An aspartate on a helix of the bacterial ribonuclease VapC marks this binding site, setting a negative charge beside a hydrophobic patch of leucines and a phenylalanine. VapC is the target, and the binder is a nanobody. Every structure and binding outcome here is predicted by computation, and none comes from an experiment.

Target: MTAHPTQTGLLDTSTLIQLTRLDAATLPSHPSICTITLAELSVGPLVAGDEPTRAARQAHLQQAEADFDPIPFDAAAARAFGHMAASLRGSGRKPAARAYDALIAAVALAHDLPLYTANPKDFTGIDRLQVRPVLPADSQR

Starting nanobody: QLQLVESGGGLVQAGGSMRLSCAASRNFAFRMVGWHRQAPGKQRELVAKIFVDNPEYADSVKGRFTISRDNTKNTVYLQMNSLKVEDTAVYYCAAEKGGSPELYWGQGTQVTVSS

Predicted complex (target, then binder):
Amino acid sequence: MTAHPTQTGLLDTSTLIQLTRLDAATLPSHPSICTITLAELSVGPLVAGDEPTRAARQAHLQQAEADFDPIPFDAAAARAFGHMAASLRGSGRKPAARAYDALIAAVALAHDLPLYTANPKDFTGIDRLQVRPVLPADSQR
Amino acid sequence: QLQLVESGGGLVQAGGSMRLSCAASRNFAFRMVGWHRQAPGKQRELVAKIFVDNPEYADSVKGRFTISRDNTKNTVYLQMNSLKVEDTAVYYCAAEKGGSPELYWGQGTQVTVSS
């Protein structure tokens, strides 16, 4: 039996979407999300092309709101974003391809939280960011 | 609102087994769920917890207790084997909202282990 550290961790949006299909050993003991993830999820019901899709997306958003108390994107996160962006520019690296990935990373930095993601390469080169890869539970391809 | 109901407690002889259930009023698959116990005159202590399907145990129960989850029934179980008199306690189920230290508790179920 492997001892697991008690670890609070910030999930990125893709990790939350697939949470129950991931290898639980790669997830934090105490998961959190931030309000940027809620912003991402909130778009889906509003732009759905049909009612079944709208209803499914709304249900997922409601479950996330019911089961998480999200970390806000506040002034500390905004300052962390500025430092991260300046550091990446000074090293010649591009910021994360998606704007909300960069905002989620800033929340993780401001709160000194590891970031759990299925896409760790999207976060390379960000000083002080603790990136934890998550893996699918099903190893068959 | 999430509601939790424990069941399965009772009287058992030392060395015996018992299975506790924690049934939720709705889907709680994203929550960490723990079993806690409080013996007379003692503080409540965590004995096992599960997030998704990843269990963790207190040292005092490792190898004897197994926590498991059935999301199709919105239920978490605690299988207790090789019971000892010191396992006598009220057992509580608790579910943690992500990003919050607060726990949502059930009403508790009494487990009594006789020698």
């Amino acid at each position: 039996m492997t001892a697991h550290p008690t670890q609070t961790g910030l999930l990125d949006t893709s990790t939350l979407i697939q949470l129950t299909r991931l290898d639980a050993a790669t997830l934090p003991s105490h998961p959190s999300i931030c309000t940027i993830t809620l912003a991402e999820l909130s778009v889906g019901p509003l732009v759905a092309g049909d009612e079944p899709t709208r209803a499914a997306r709304q249900a997922h958003l409601q479950q996330a709101e019911a089961d998480f108390d999200p970390i806000p994107f506040d002034a500390a996160a905004a300052r962390a974003f500025g430092h991260m962006a300046a550091s990446l520019r000074g090293s010649g690296r591009k910021p994360a391809a998606r704007a909300y990935d960069a905002l989620i990373a800033a929340v993780a930095l401001a709160h000194d939280l590891p970031l759990y993601t299925a896409n760790p390469k999207d976060f390379t080169g960000i000083d002080r960011l603790q990136v934890r890869p998550v893996l699918p539970a099903d190893s068959q391809r | 609102q999430l509601q939790l109901v424990e069941s399965g407690g009772g009287l058992v002889q030392a060395g015996g087994s018992m299975r506790l259930s924690c049934a939720a009023s709705r889907n709680f698959a994203f929550r960490m769920v723990g079993w806690h116990r409080q013996a007379p005159g003692k503080q409540r202590e965590l004995v096992a917890k599960i997030f998704v399907d990843n269990p963790e145990y207190a040292d005092s129960v490792k190898g004897r207790f197994t926590i498991s989850r059935d999301n199709t029934k919105n239920t978490v179980y605690l299988q207790m084997n090789s019971l000892k008199v010191e396992d006598t306690a009220v057992y509580y189920c608790a579910a943690e909202k992500g990003g919050s230290p607060e726990l949502y508790w059930g009403q508790g179920t009494q487990v009594t282990v006789s020698s």

Residues are numbered sequentially along each chain, not by an antibody scheme. At the start, the binder's CDR1 loop meets target Asp67 and the hydrophobic patch, CDR2 lies near target Ala24, and CDR3 reaches target His30, Pro31 and Asp67 through Asp69. Each variant is built on and compared with the reference, the best design so far.

## Y57F/G99Y

What happens when Y57F/G99Y removes a hydroxyl from CDR2 and adds a ring to CDR3?

Result: The variant scores far below the reference and cannot be placed reliably on the target. Binder Tyr57 only grazes target Met1, whereas Gly99 makes a backbone hydrogen bond with target Pro31. Crowding at that close approach is the likelier cause, though the mutations are not separated.

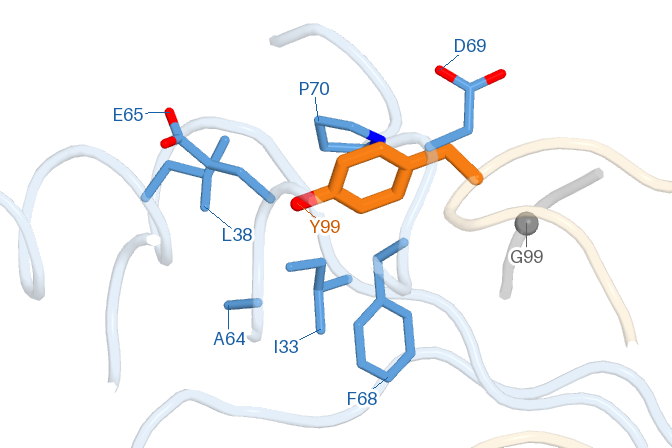
G99Y laid onto the reference pose near target Ile33, Phe68 and Asp69, with the old residue gray, the new one orange and the target blue. Dashes in these pictures mark polar contacts in a single prediction; a bond that most other predictions lack is treated as absent in the text.

## R26K/D53E

How does R26K/D53E fare, keeping both charges in CDR1 and CDR2?

Result: The modelled interaction gets weaker, and the pose becomes uncertain. In the reference, binder Arg26 forms a salt bridge with target Asp67, while Asp53 hardly reaches target Ala24. Lysine may not reproduce arginine's broad hydrogen-bonding geometry, but either mutation could be responsible.

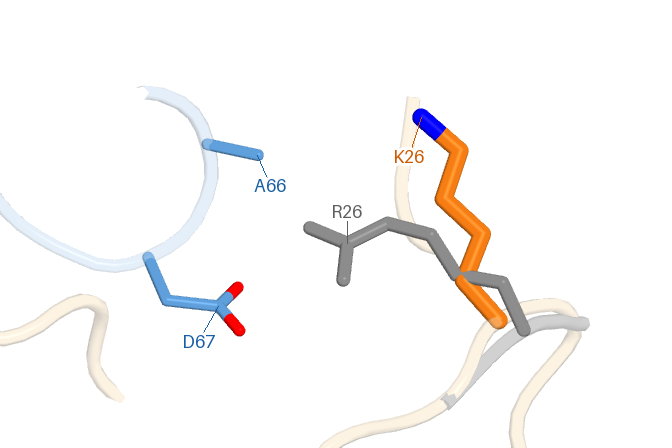
R26K laid onto the reference pose beside target Ala66 and Asp67.

## K97Y

What does K97Y do by exchanging a flexible CDR3 side chain for an aromatic one?

Result: It is predicted to be severely damaging, with no dependable pose. Binder Lys97 lies against target Asp67, Phe68 and Asp69. A slender, positive side chain plausibly suits this acidic stretch better than a bulky, neutral ring.

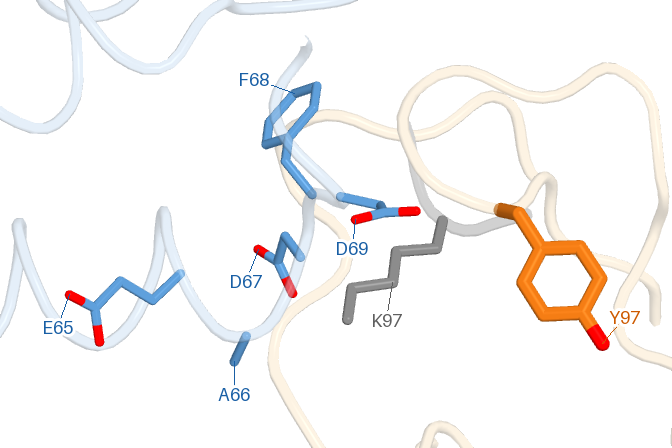
K97Y with target Glu65 through Asp69.

## R31W/N54K

What follows from R31W/N54K, which takes a positive charge out of CDR1 and puts one in CDR2?

Result: The variant scores about level with the reference and is not kept. Binder Trp31 contacts and hydrogen-bonds to target Asp67, but loses arginine's salt bridge there and its bond to the target Ala66 backbone. Where binder Asn54 meets only target Ala24, Lys54 also lies along Leu27 through Ser29, bonding to Gln7 and the backbones of Ala25 and Leu27. Among other shifts, binder Gly99 loses its backbone bond, so gains and losses may cancel.

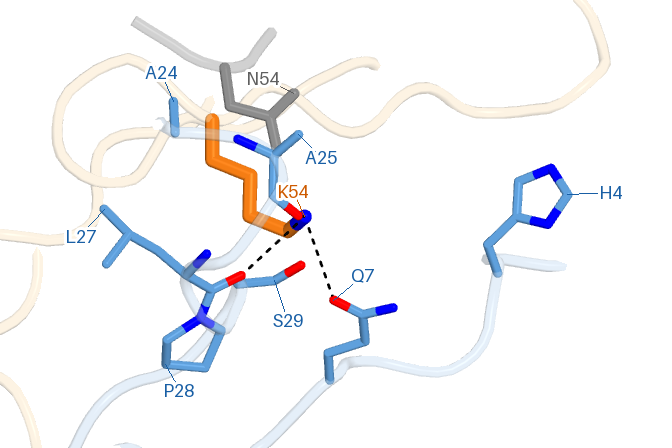
N54K among target Gln7, Ala24, Ala25 and Leu27 through Ser29.

## D53H/E96R

How does replacing an acid in each of CDR2 and CDR3, through D53H/E96R, turn out?

Result: This variant scores above the reference and replaces it. Binder His53, like the aspartate, only brushes target Ala24. Binder Arg96 hydrogen-bonds to target His30 as the glutamate does, and also rests against it. Shedding negative charge near an acidic site may help, but neither mutation can be credited alone.

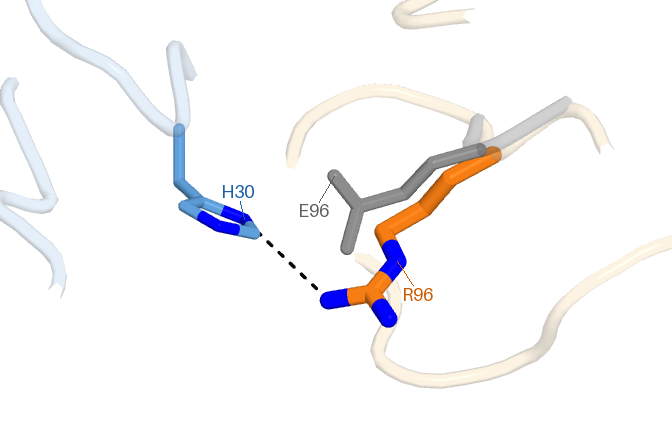
E96R beside target His30.

## G98Y/G99Y

What if G98Y/G99Y turns both neighboring CDR3 glycines into tyrosines?

Result: The modelled interaction gets much weaker, and no trustworthy pose emerges. The backbone of binder Gly98 hydrogen-bonds to those of target Asp67 and Asp69, as Gly99 does with target Pro31. Chains this close probably leave little room for rings.

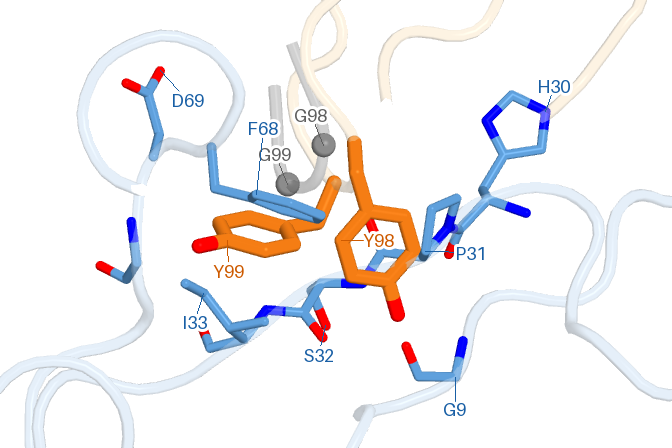
G98Y/G99Y laid onto the reference pose near target His30 through Ile33, Phe68 and Asp69.

## H53Y/E56N

Where does H53Y/E56N rank, with a larger ring and one fewer acid in CDR2?

Result: It scores far below the reference, with its placement unresolved. Binder His53 and Glu56 make only glancing contact with target Ala24 and Ser29, respectively. Those contacts do not explain so large a drop.

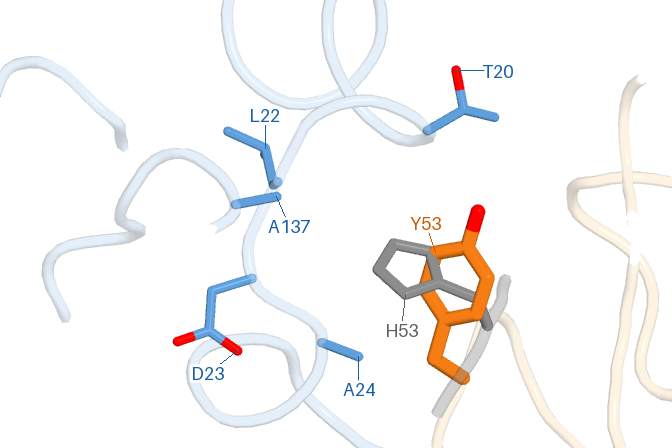
H53Y near target Thr20 and Leu22 through Ala24.

## N54K

What does N54K do in CDR2 as a single mutation?

Result: The modelled interaction gets much stronger, making this the new reference. Binder Lys54 keeps asparagine's contact with target Ala24 and the bond to its backbone. It also stretches along target Leu27, Pro28 and Ser29 and bonds to the Leu27 backbone. A long chain ending in an amine seems well suited to this loop's carbonyls. Elsewhere, binder Asn27 and Met32 gain contacts with target Gln63 and Pro31, respectively, while binder Phe51 leaves target Leu27.

In the earlier pairing, R31W may offset this benefit, although the two backgrounds also differ.

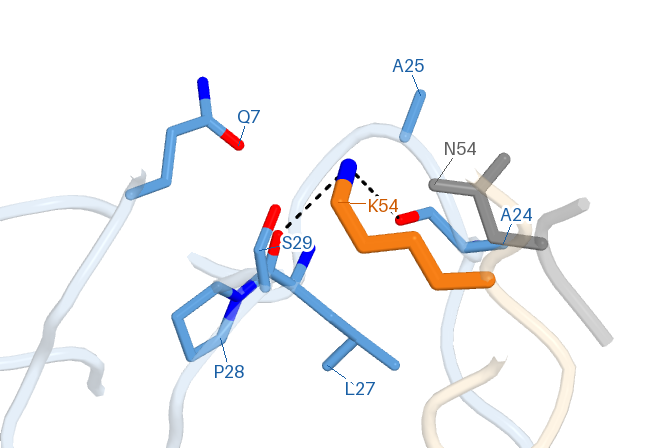
N54K alongside target Ala24, Leu27, Pro28 and Ser29.

## F30V/K54Y

How does F30V/K54Y fare, removing a ring from CDR1 and adding one to CDR2?

Result: The pair is predicted to be highly damaging and yields no reliable pose. Binder Phe30 nestles among target Leu16, Leu19, His60, Gln63, Asp67 and Phe68. Valine probably underfills that pocket, and tyrosine may not reproduce the bonds from binder Lys54. Their shares of the loss are unknown.

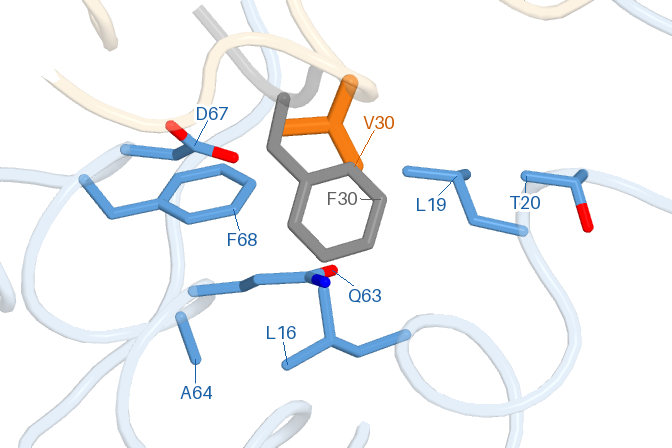
F30V amid target Leu16, Leu19, Gln63, Asp67 and Phe68.

## R96E/G98P

What comes of R96E/G98P, which returns an acid to CDR3 and introduces a proline?

Result: The variant scores far below the reference and has no settled pose. Binder Arg96 now only skims target His30, but Gly98 bonds to the backbones of target Asp67 and Asp69. Proline lacks an amide hydrogen and restricts backbone shape, so it plausibly disrupts that pairing. The charge reversal may also contribute.

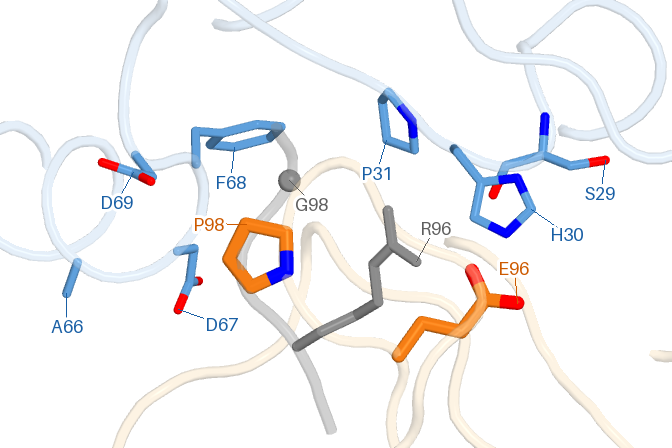
R96E/G98P with target His30, Pro31 and Asp67 through Asp69.

## K54L/S100Q

What is the effect of K54L/S100Q, with leucine in CDR2 and glutamine in CDR3?

Result: The modelled interaction gets far weaker, leaving the pose in doubt. Binder Ser100 scarcely meets target Asp69, so suspicion falls mainly on leucine, whose side chain cannot make lysine's hydrogen bonds to target Ala24 and Leu27. S100Q is not ruled out.

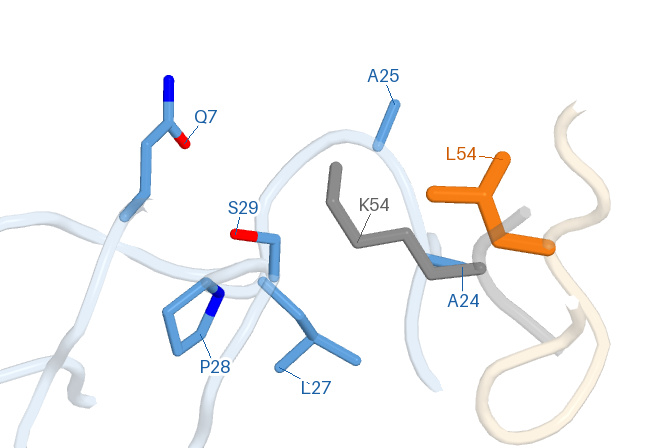
K54L beside target Ala24 and Leu27 through Ser29.

## G99Y

How does G99Y behave in CDR3 without a partner mutation?

Result: Alone, it is predicted to be severely damaging, and no credible pose remains. This supports the inference that a ring obstructs the binder's backbone pairing with target Pro31, which could account for both earlier variants containing G99Y.

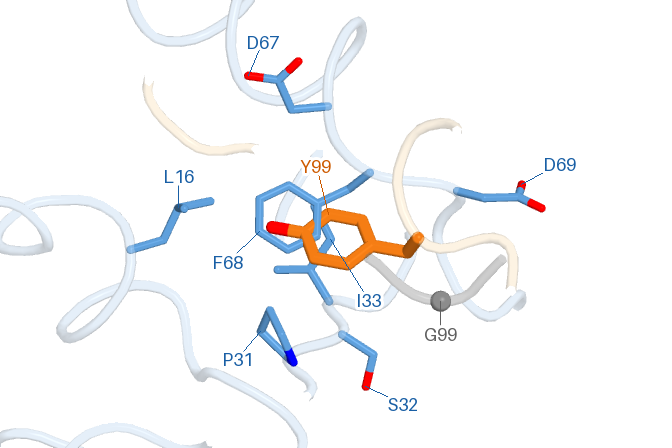
G99Y laid onto the reference pose near target Pro31 through Ile33 and Phe68.

## R96N

What happens when R96N puts a short, neutral side chain in CDR3?

Result: The mutation is predicted to be tolerated, with little change, and the reference stays. Binder Arg96 has only marginal contact with target His30, and Asn96 has no steady partner. Binder His53 also loses contact with target Thr20. The earlier D53H/E96R gain may therefore owe more to histidine or to removing acids than to arginine itself.

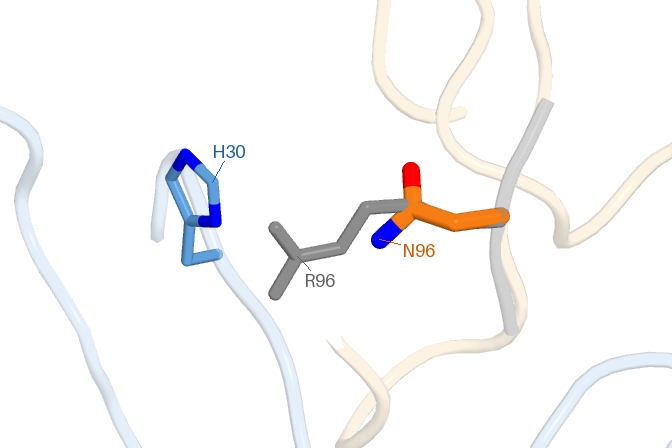
R96N near target His30.

## F30Y

What difference does F30Y make by adding one hydroxyl in CDR1?

Result: It scores far below the reference and cannot be positioned with confidence. The pocket around binder Phe30 includes target Leu16, Leu19 and Phe68. A hydroxyl there probably crowds these residues or is buried without a hydrogen-bond partner.

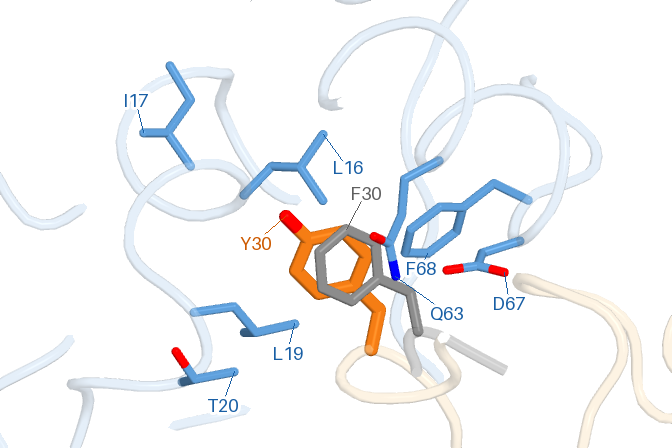
F30Y among target Leu16, Leu19, Gln63 and Phe68.

## A29K/R31G

How does A29K/R31G fare, adding a lysine and removing an arginine within CDR1?

Result: The modelled interaction gets stronger, and both mutations are kept. Where binder Ala29 only grazes target Gln63 and Asp67, Lys29 lies against Gln63 and bonds through its backbone to Asp67. Binder Gly31 gives up the salt bridge to target Asp67 and the bond to Ala66. Meanwhile, binder Phe28, Phe30 and Phe51 gain contacts with target Asp67, Ala64 and Leu27, respectively. Glycine may let the loop settle closer, but neither mutation is tested alone.

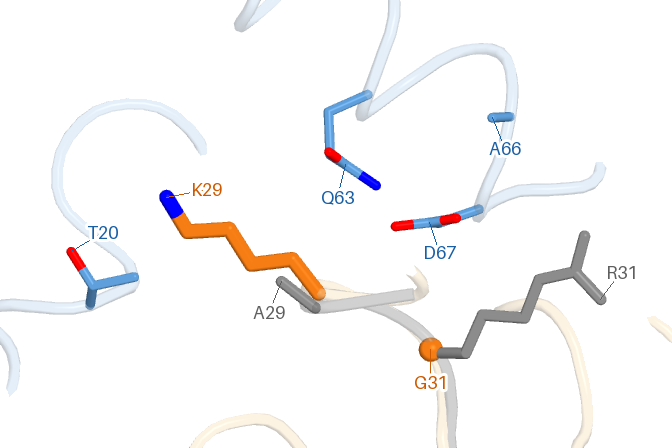
A29K/R31G with target Thr20, Gln63, Ala66 and Asp67.

## What the target wants

The best design carries A29K/R31G/D53H/N54K/E96R. It scores far above the start, and its interface is confidently predicted.

Final nanobody: QLQLVESGGGLVQAGGSMRLSCAASRNFKFGMVGWHRQAPGKQRELVAKIFVHKPEYADSVKGRFTISRDNTKNTVYLQMNSLKVEDTAVYYCAARKGGSPELYWGQGTQVTVSS

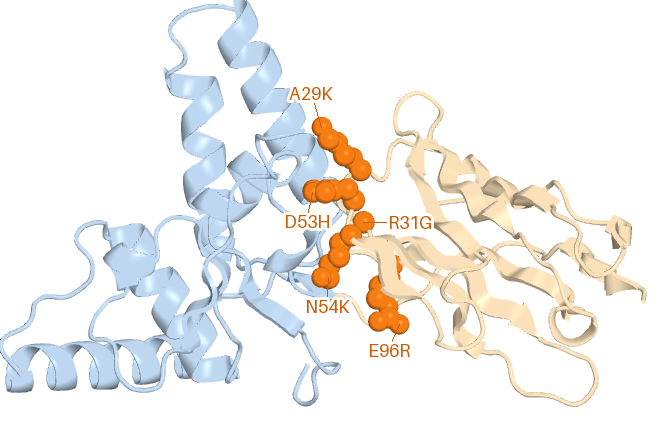
The final complex, with the target pale blue, the binder pale orange and side chains that differ from the start as orange spheres.

The predictions favor phenylalanine at binder position 30, in the pocket lined by target Leu16, Leu19 and Phe68, with binder Phe51 and Val52 covering nearby hydrophobic surface. They favor lysine at binder position 54, reaching the backbones of target Ala24 and Leu27. Around target Asp67, they favor keeping binder Arg26 and Lys97, while glycines at binder positions 98 and 99 pair with the target's backbone.

Arginine appears dispensable at binder positions 31 and 96. The clearest mutations to avoid are tyrosines at binder positions 30, 97 and 99. Paired mutations also argue, less directly, against valine at 30, leucine or tyrosine at 54, and proline or tyrosine at 98.